# Designing a minibinder against a DUF4286 family protein

The target is a DUF4286 family protein, or possibly one domain of it, from unclassified Flavobacteriales.

Target sequence: MIIYNVTVTLNENIHSRWVEWIRHEHIPEVLSTRLFKKAVLSRIISDKELTYAIAYYAENSSKLESYKKNYSNQLRQKSFEKFGDSALSFRTELEFIDEFVI

The site spans a helix, a strand and nearby loops, which a 91-residue minibinder meets with its first and third helices.

Starting binder: SERLELAKETYQLLQEAFEEVHAEVQREIARGGRNSAAARIRLNQLIEAFEWAVEEGEAQVREGDDERLRQYVRAMRRILEFLRRLAAELA

Computed backbone of the complex, before any changes:
């Protein structure tokens, strides 16, 4: 399993609008590709920056590569058209190793 | 416009390069951050590419009033500022 993590730094003036959009439009649209099993939205606890992380879980590298080939560019473009330089993001790819629960 | 499409393509290319170099730098930091000449060289080369793209984009903005073009140039400038801070931490 691969975690496709998207880190997004926001300007304060679009914060509420971005959170509404990410939760109700963008994340659902990414999941509608059926290339990810789930998404986890988190906020970095900080006084100095406004940063979110979205962890998308792909079953394997083939699913993630299909997303990157067929959807990623158009969805990045849609995000930039809506928020421009007020919401800047970058992606990292993590191999899922293990999960420990009580 | 042709200027806007060039700025969009430039941003996409540099964003992909940024994500690759950023991952390499983070791996070196995780390994103790002691010394990786190759990662440092790639980071500096990327900084130079962003500096050139920002300078060209700012000149194109002065020739027009396309807000979308301005947004791409500002996005590249913000990434450049982040890369400069990262290079200072690695130094």
């Amino acid at each position: 399993m691969i975690i496709y993590n998207v880190t997004v730094t926001l300007n304060e003036n679009i914060h509420s609008r971005w959170v509404e959009w990410i939760r109700h439009e963008h994340i659902p649209e990414v999941l509608s590709t059926r290339l990810f099993k789930k998404a986890v939205l988190s906020r970095i606890i900080s006084d100095k920056e406004l940063t979110y992380a979205i962890a998308y879980y792909a079953e394997n590298s083939s699913k993630l590569e299909s997303y990157k080939k067929n959807y990623s560019n158009q969805l990045r473009q849609k995000s930039f058209e809506k928020f421009g330089d007020s919401a800047l993001s970058f992606r990292t790819e993590l191999e899922f190793i293990d999960e420990f629960v009580i | 416009s042709e200027r806007l499409e060039l700025a969009k393509e430039t941003y996409q290319l540099l964003q992909e390069a940024f994500e690759e170099v950023h991952a390499e730098v983070q791996r070196e930091i995780a390994r103790g951050g002691r010394n990786s000449a190759a990662a440092r060289i790639r980071l500096n080369q990327l900084i130079e590419a962003f500096e050139w793209a920002v300078e060209e984009g700012e000149a194109q903005v002065r020739e027009g009033d396309d807000e979308r073009l301005r947004q791409y140039v500002r996005a590249m400038r913000r990434i450049l500022e982040f890369l400069r801070r990262l290079a200072a931490e690695l130094a």

The target's helix presents Arg76, Gln77, Phe80 and Glu81, its loops Asn11, Gly84, Asp85 and Ser86, and its strand Leu88, Ser89, Phe90 and Arg91. Below, residues belong to the binder unless marked as the target's. All structures and binding effects here are computed, not measured.

## Round 1: Lys8 to Gln, Glu19 to Met, His22 to Trp

On helix 1, Lys8 touches target Gln77 and His22 touches target Phe90. Glu19 forms a salt bridge with target Arg76, rests against target Phe90 and Arg91, and hydrogen-bonds to the latter's backbone. In this model, the swaps appear to leave the binder far worse at binding. No reliable pose emerges, perhaps partly because methionine cannot replace those polar bonds.

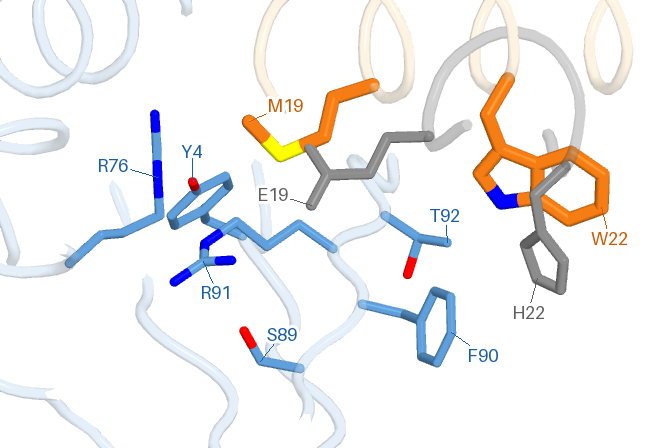
Glu19 to Met and His22 to Trp near target Arg76, Phe90 and Arg91, with old side chains gray, new ones orange and target residues blue. Dashes in these pictures mark polar contacts in a single prediction; the description keeps to bonds found in a majority of the models.

## Round 2: Glu19 to Asp, Ser36 to Ala, Arg68 to Glu

Glu19 links the target's helix and strand, loop residue Ser36 has no steady partner, and Arg68 on helix 3 hydrogen-bonds to the backbone of target Phe80 and Glu81. We'd expect this variant to bind more weakly than the start. The binder shifts, Asp19 keeps only the salt bridge, and Glu68 disengages, plausibly because a carboxylate cannot donate arginine's hydrogen bonds.

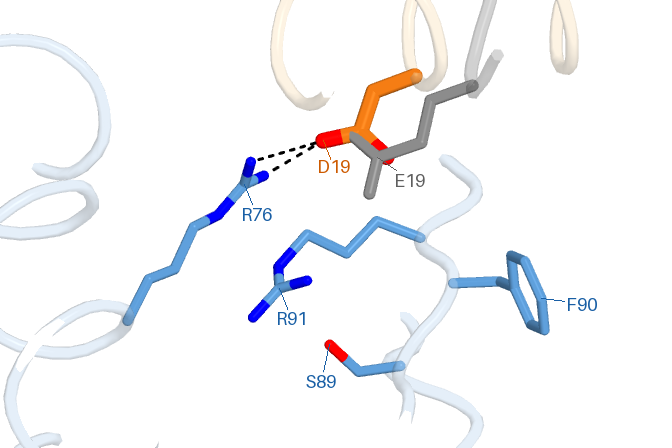
Glu19 to Asp near target Arg76, Phe90 and Arg91.

## Round 3: Glu19 to Asp, Arg68 to Pro

Both original side chains hydrogen-bond to target backbone. Relative to the start, this variant is predicted to bind worse. It docks differently, with neither new residue in steady contact, suggesting that those bonds help position the starting design.

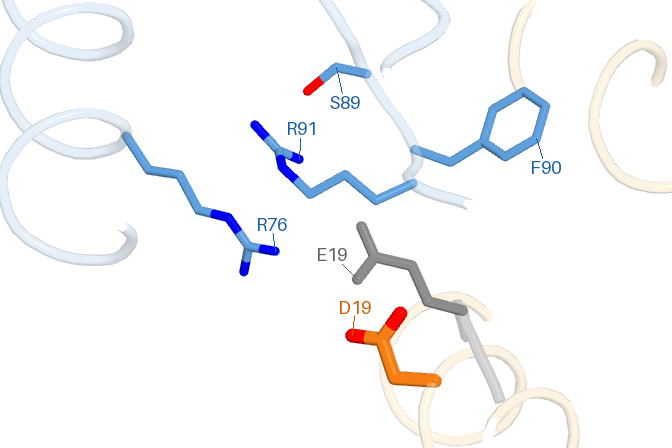
Glu19 to Asp beside target Arg76 and Ser89 through Arg91.

## Round 4: Gln12 to Phe, Ile41 to Glu, Gln71 to Pro

Gln12 on helix 1 and Ile41 on helix 2 lack steady target contacts, while Gln71 on helix 3 touches target Phe80 and Gly84. In this model, the swaps appear to improve binding, and all three carry forward.

Phe12 lies against target Arg76, Gln77 and Phe80, Pro71 still touches target Phe80, and Glu41 stays unengaged. Lys8 trades target Gln77 for a salt bridge with target Glu81. Surface buried by the new ring may explain the gain, though no swap is tested alone.

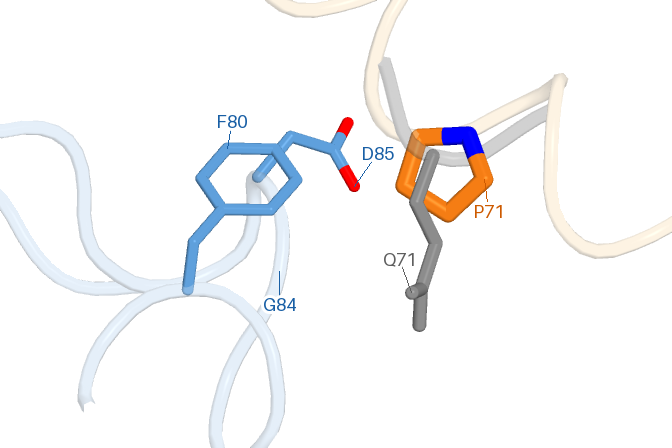
Gln71 to Pro near target Phe80, Gly84 and Asp85.

## Round 5: Glu16 to Asp, Phe82 to Lys

Glu16 on helix 1 grazes target Asn73 and Arg76, and Phe82 on helix 3 has no steady partner. We'd expect stronger binding than in the best design so far, and both swaps stay. Asp16 forms salt bridges with target Arg76 and Arg91, while Glu19 loses its bridge to the former. The shorter acid may place its charge better between the arginines.

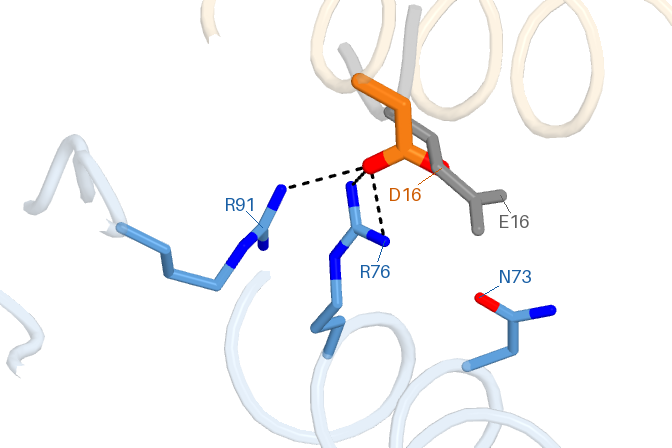
Glu16 to Asp near target Asn73, Arg76 and Arg91.

## Round 6: Tyr11 to His, Pro71 to Leu, Tyr72 to Asp

All three original residues touch target Phe80. Relative to the best design so far, this variant is predicted to bind far worse. Its placement is uncertain, and trading two tyrosines for smaller, more polar groups likely strips cover from that hydrophobic ring.

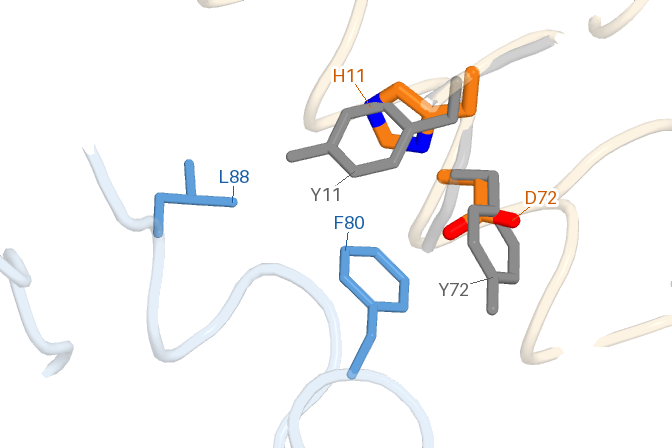
Tyr11 to His and Tyr72 to Asp, laid onto the earlier pose, near target Phe80 and Leu88.

## Round 7: Tyr11 to His, Phe12 to Ala, Glu19 to Asp

Tyr11 and Phe12 meet target Phe80, while Glu19 holds the strand and now pairs with target Arg91. In this model, the swaps appear to weaken binding greatly. His11 keeps its contact and Asp19 loses only the salt bridge, but Ala12 disengages. The missing phenyl ring is a likely contributor.

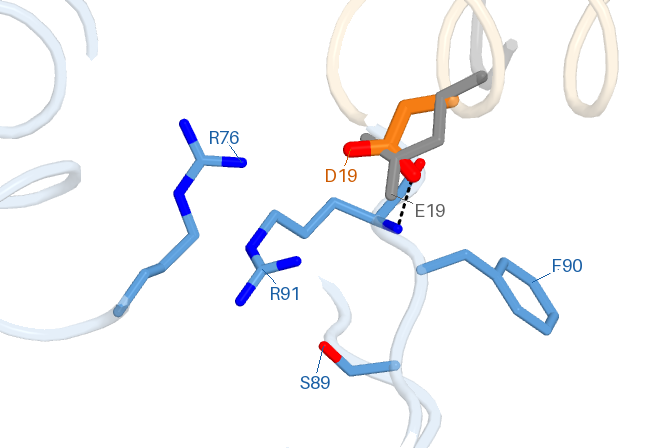
Glu19 to Asp with target Arg76, Phe90 and Arg91.

## Round 8: Lys8 to Met, Glu19 to His, Arg78 to Gly

Lys8 and Glu19 pair with target Glu81 and Arg91, respectively. Arg78 on helix 3 touches target Leu88 and hydrogen-bonds to the backbone of target Asp85. We'd expect much weaker binding than in the best design so far. No convincing complex forms, possibly because both helices lose polar anchors together.

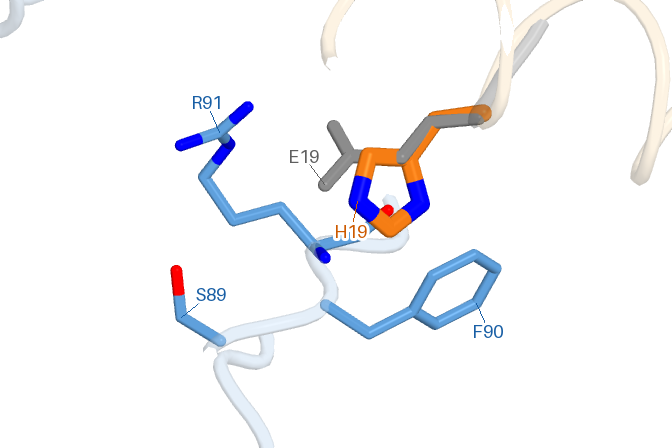
Glu19 to His, laid onto the earlier pose, near target Ser89, Phe90 and Arg91.

## Round 9: Phe12 to Tyr, Asp16 to Gly, Glu19 to Thr

Phe12 lies on the target's helix, and the two acids engage its arginines. Relative to the best design so far, this variant is expected to bind far worse. The pose is unresolved, but removing both negative charges plausibly leaves target Arg76 and Arg91 poorly matched.

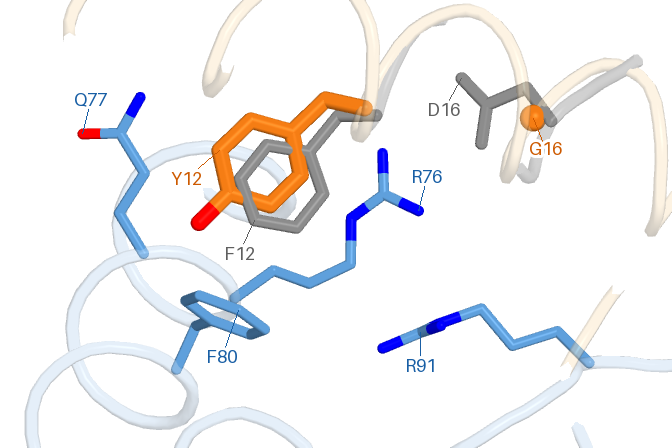
Phe12 to Tyr and Asp16 to Gly near target Arg76, Phe80 and Arg91.

## Round 10: Phe12 to Arg, Phe18 to Leu, Glu19 to Lys

Phe12 contacts the target's helix, while Phe18 and Glu19 touch target Phe90. In this model, the swaps appear to leave a much poorer binder. It finds no dependable position, perhaps because the new positive charges repel the target's arginines.

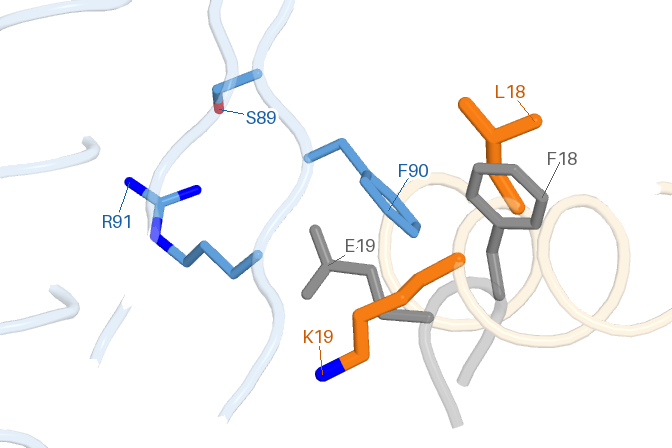
Glu19 to Lys and Phe18 to Leu near target Ser89, Phe90 and Arg91.

## Round 11: Phe12 to Asp, Pro71 to Glu

Both original rings rest on target Phe80. We'd expect this variant to bind more weakly than the best design so far. Asp12 pairs with target Arg76 and hydrogen-bonds to target Gln77, but leaves target Phe80. Glu71 brings its negative charge near target Asp85. Lost packing and repulsion may outweigh the new bonds.

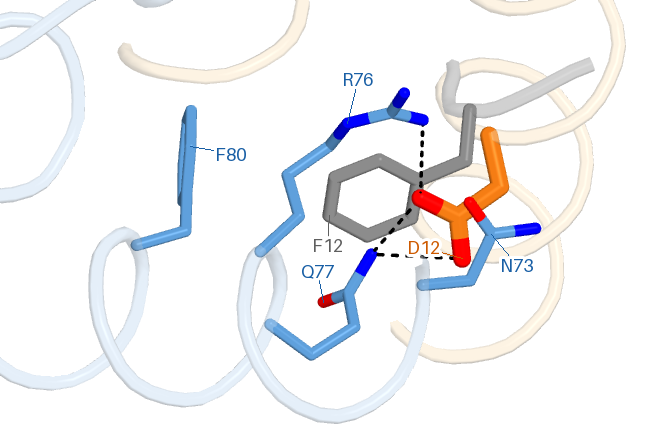
Phe12 to Asp near target Arg76, Gln77 and Phe80.

## Round 12: Phe12 to Gln, Gln15 to Glu, Pro71 to Gln

Phe12 and Pro71 touch target Phe80, while Gln15 hydrogen-bonds to target Arg76 and the backbone of target Ser89. Relative to the best design so far, this variant is predicted to bind worse. Glu15 pairs with both target arginines and Gln71 touches target Phe80 and Asp85, but Gln12 reaches only target Asn73. Again, added salt bridges seem unable to replace aromatic packing.

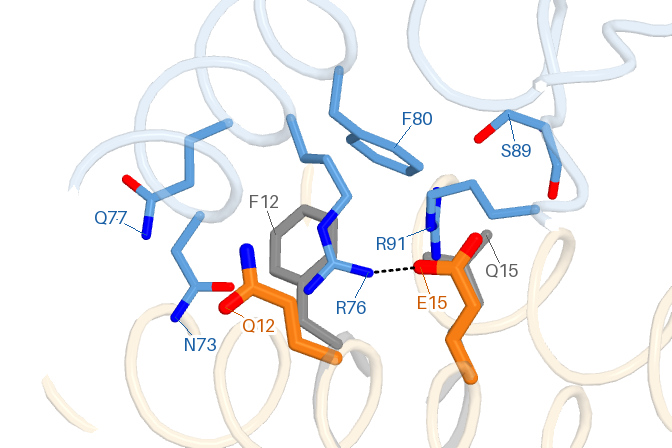
Phe12 to Gln and Gln15 to Glu near target Asn73, Arg76, Phe80 and Arg91.

## Round 13: Phe12 to Met, Phe18 to Asn, Ala75 to Leu

Phe12 and Ala75 meet target Phe80, and Phe18 meets target Phe90. In this model, the swaps appear to make binding far worse. Leu75 adds contacts with target Asp85 and Leu88, but Met12 and Tyr11 miss target Phe80, and Asn18 only skims target Phe90. Both target rings seem less well covered.

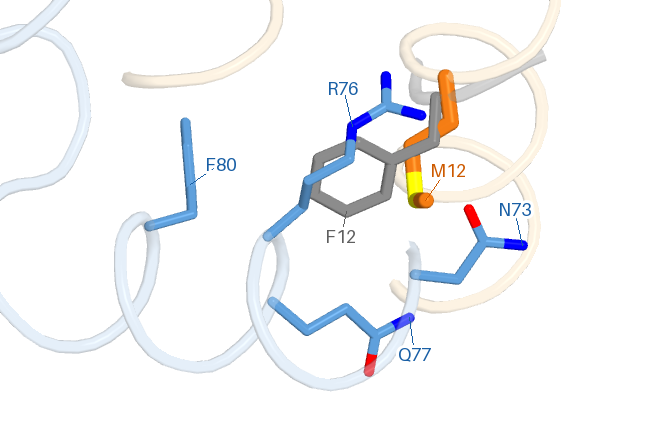
Phe12 to Met near target Asn73, Arg76 and Phe80.

## Round 14: Leu13 to Ala, Gln15 to Met, Glu19 to Asp

On helix 1, Leu13 has no steady partner, Gln15 bonds to target Arg76 and Ser89, and Glu19 holds target Phe90 and Arg91. We'd expect stronger binding than in the best design so far, and all three swaps carry forward.

Met15 only brushes the strand, Asp19 keeps the packing and backbone hydrogen bond without the salt bridge, and Ala75 regains contact with target Asp85. These contacts don't readily explain the gain. Asp19 also appears in three variants predicted to be weaker, so a swap cannot be judged apart from its companions.

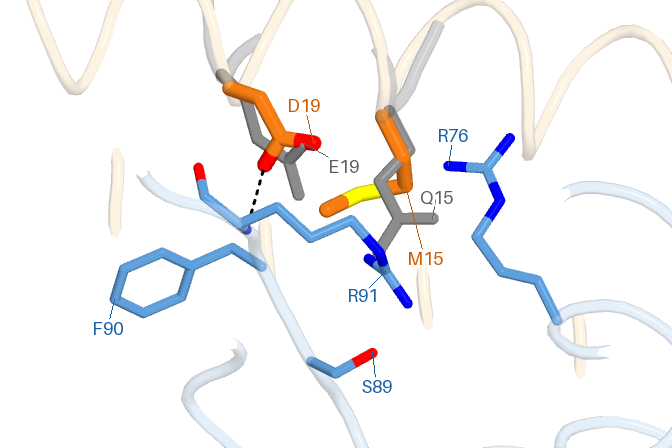
Glu19 to Asp and Gln15 to Met near target Arg76 and Ser89 through Arg91.

## Round 15: Trp52 to Glu, Glu63 to Leu, Leu83 to Ala

None of these residues on helices 2 and 3 steadily touches the target. Relative to the best design so far, the variant is expected to bind less well. The replacements stay unengaged, yet target Phe90 loses His22 and meets Met15, Ile79 and Lys82. Removing large hydrophobic groups may disturb the binder's own packing.

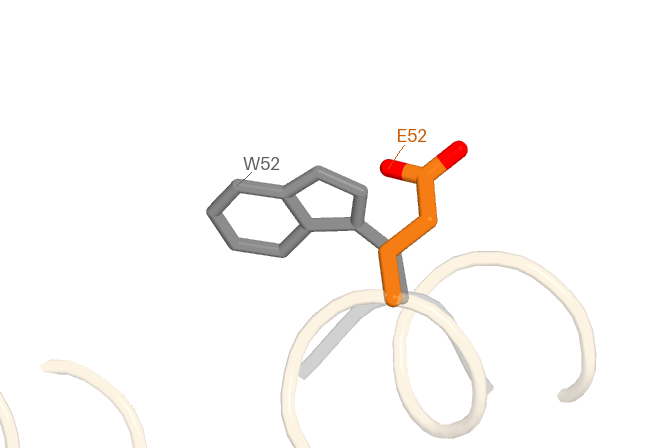
Trp52 to Glu, with no target residue close enough to draw.

## Round 16: Tyr11 to Trp, Phe12 to Tyr, Lys82 to Pro

Tyr11 and Phe12 sit against target Phe80, while Lys82 lacks a steady contact. In this model, the swaps appear to leave the binder much worse at binding. No trustworthy pose results. The larger side chains may crowd the site, or proline may distort helix 3.

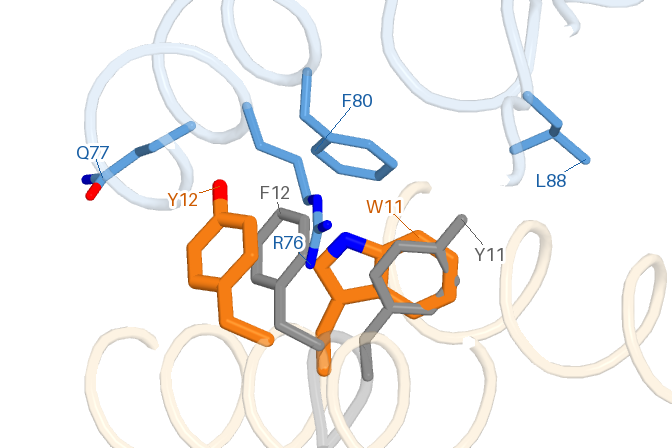
Phe12 to Tyr and Tyr11 to Trp near target Arg76, Phe80 and Leu88.

## Round 17: Tyr72 to Ile, Ala75 to Gly, Ile79 to Phe

On helix 3, Tyr72 touches target Phe80, Ala75 touches target Phe80 and Asp85, and Ile79 grazes target Leu88. We'd expect weaker binding than in the best design so far. Ile72 keeps its contact and Phe79 reaches target Leu88 and Ser89, but Gly75 loses target Phe80. Glycine may leave a gap and loosen the helix.

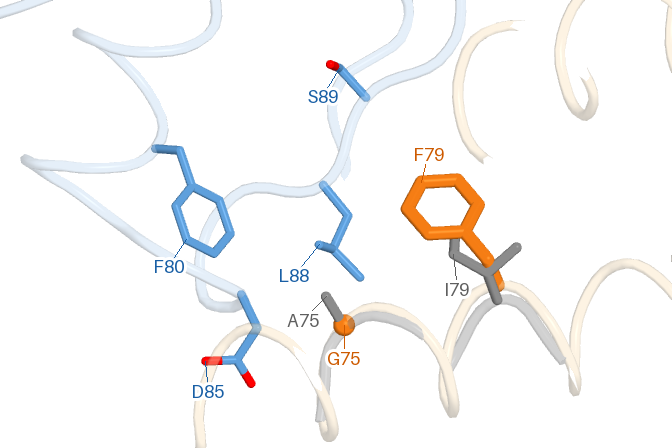
Ala75 to Gly and Ile79 to Phe near target Phe80, Asp85, Leu88 and Ser89.

## Round 18: Asp19 to Tyr, Pro71 to Glu, Arg78 to Ser

Asp19 and Arg78 bond to the backbone of target Arg91 and Asp85, respectively, and Pro71 touches target Phe80. Relative to the best design so far, this variant is predicted to bind far worse. Tyr19 bonds to the backbone of target Ser89 instead, Ser78 merely brushes target Leu88, and Glu71 again approaches target Asp85. Lost anchors and repulsion may both contribute.

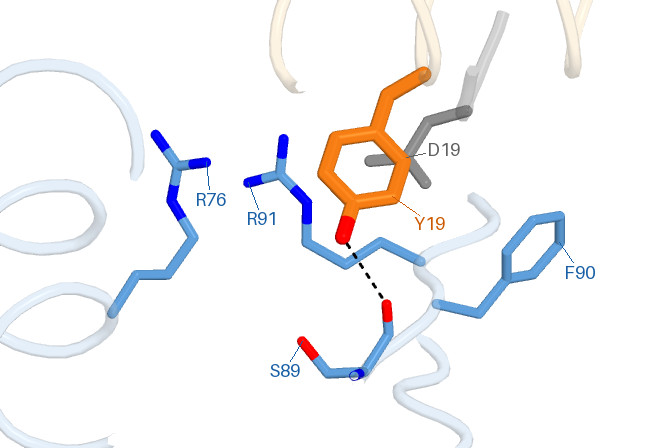
Asp19 to Tyr near target Ser89, Phe90 and Arg91.

## The final design

The best design overall comes from round 14 and combines the swaps of rounds 4, 5 and 14. It is predicted to bind far better than the start, with a confidently modelled interface.

Final binder: SERLELAKETYFALMDAFDEVHAEVQREIARGGRNSAAARERLNQLIEAFEWAVEEGEAQVREGDDERLRPYVRAMRRILEKLRRLAAELA

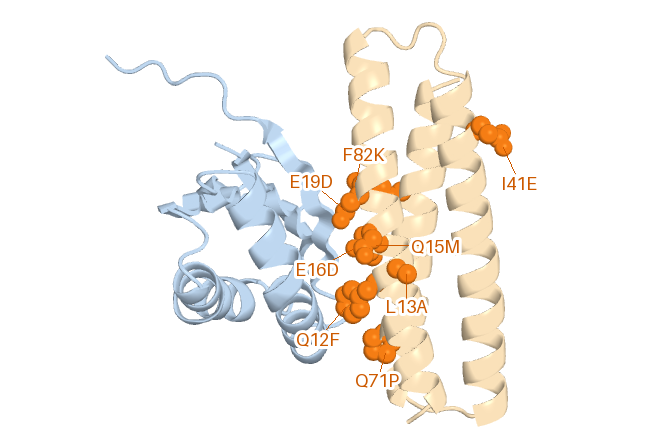
The final complex, with the target pale blue, the binder pale orange and side chains that differ from the start as orange spheres.

## What this target wants

The predictions favor covering the target's two phenylalanines. Tyr11, Phe12, Pro71, Tyr72 and the small Ala75 surround target Phe80, while the rings of Phe18 and His22 meet target Phe90. Every variant replacing Phe12 is predicted to be weaker, although each carries other swaps too.

Around this packing, the predictions favor complementary charges: Asp16 facing target Arg76, Lys8 facing target Glu81, and Arg74 facing target Asp85. An acid at position 19 and arginine at 78 add hydrogen bonds to the target's backbone.

The predictions argue against positive charges near the target's arginines, an acid at position 71, trading aromatic packing for salt bridges, and stripping hydrophobic residues that may support the binder's fold.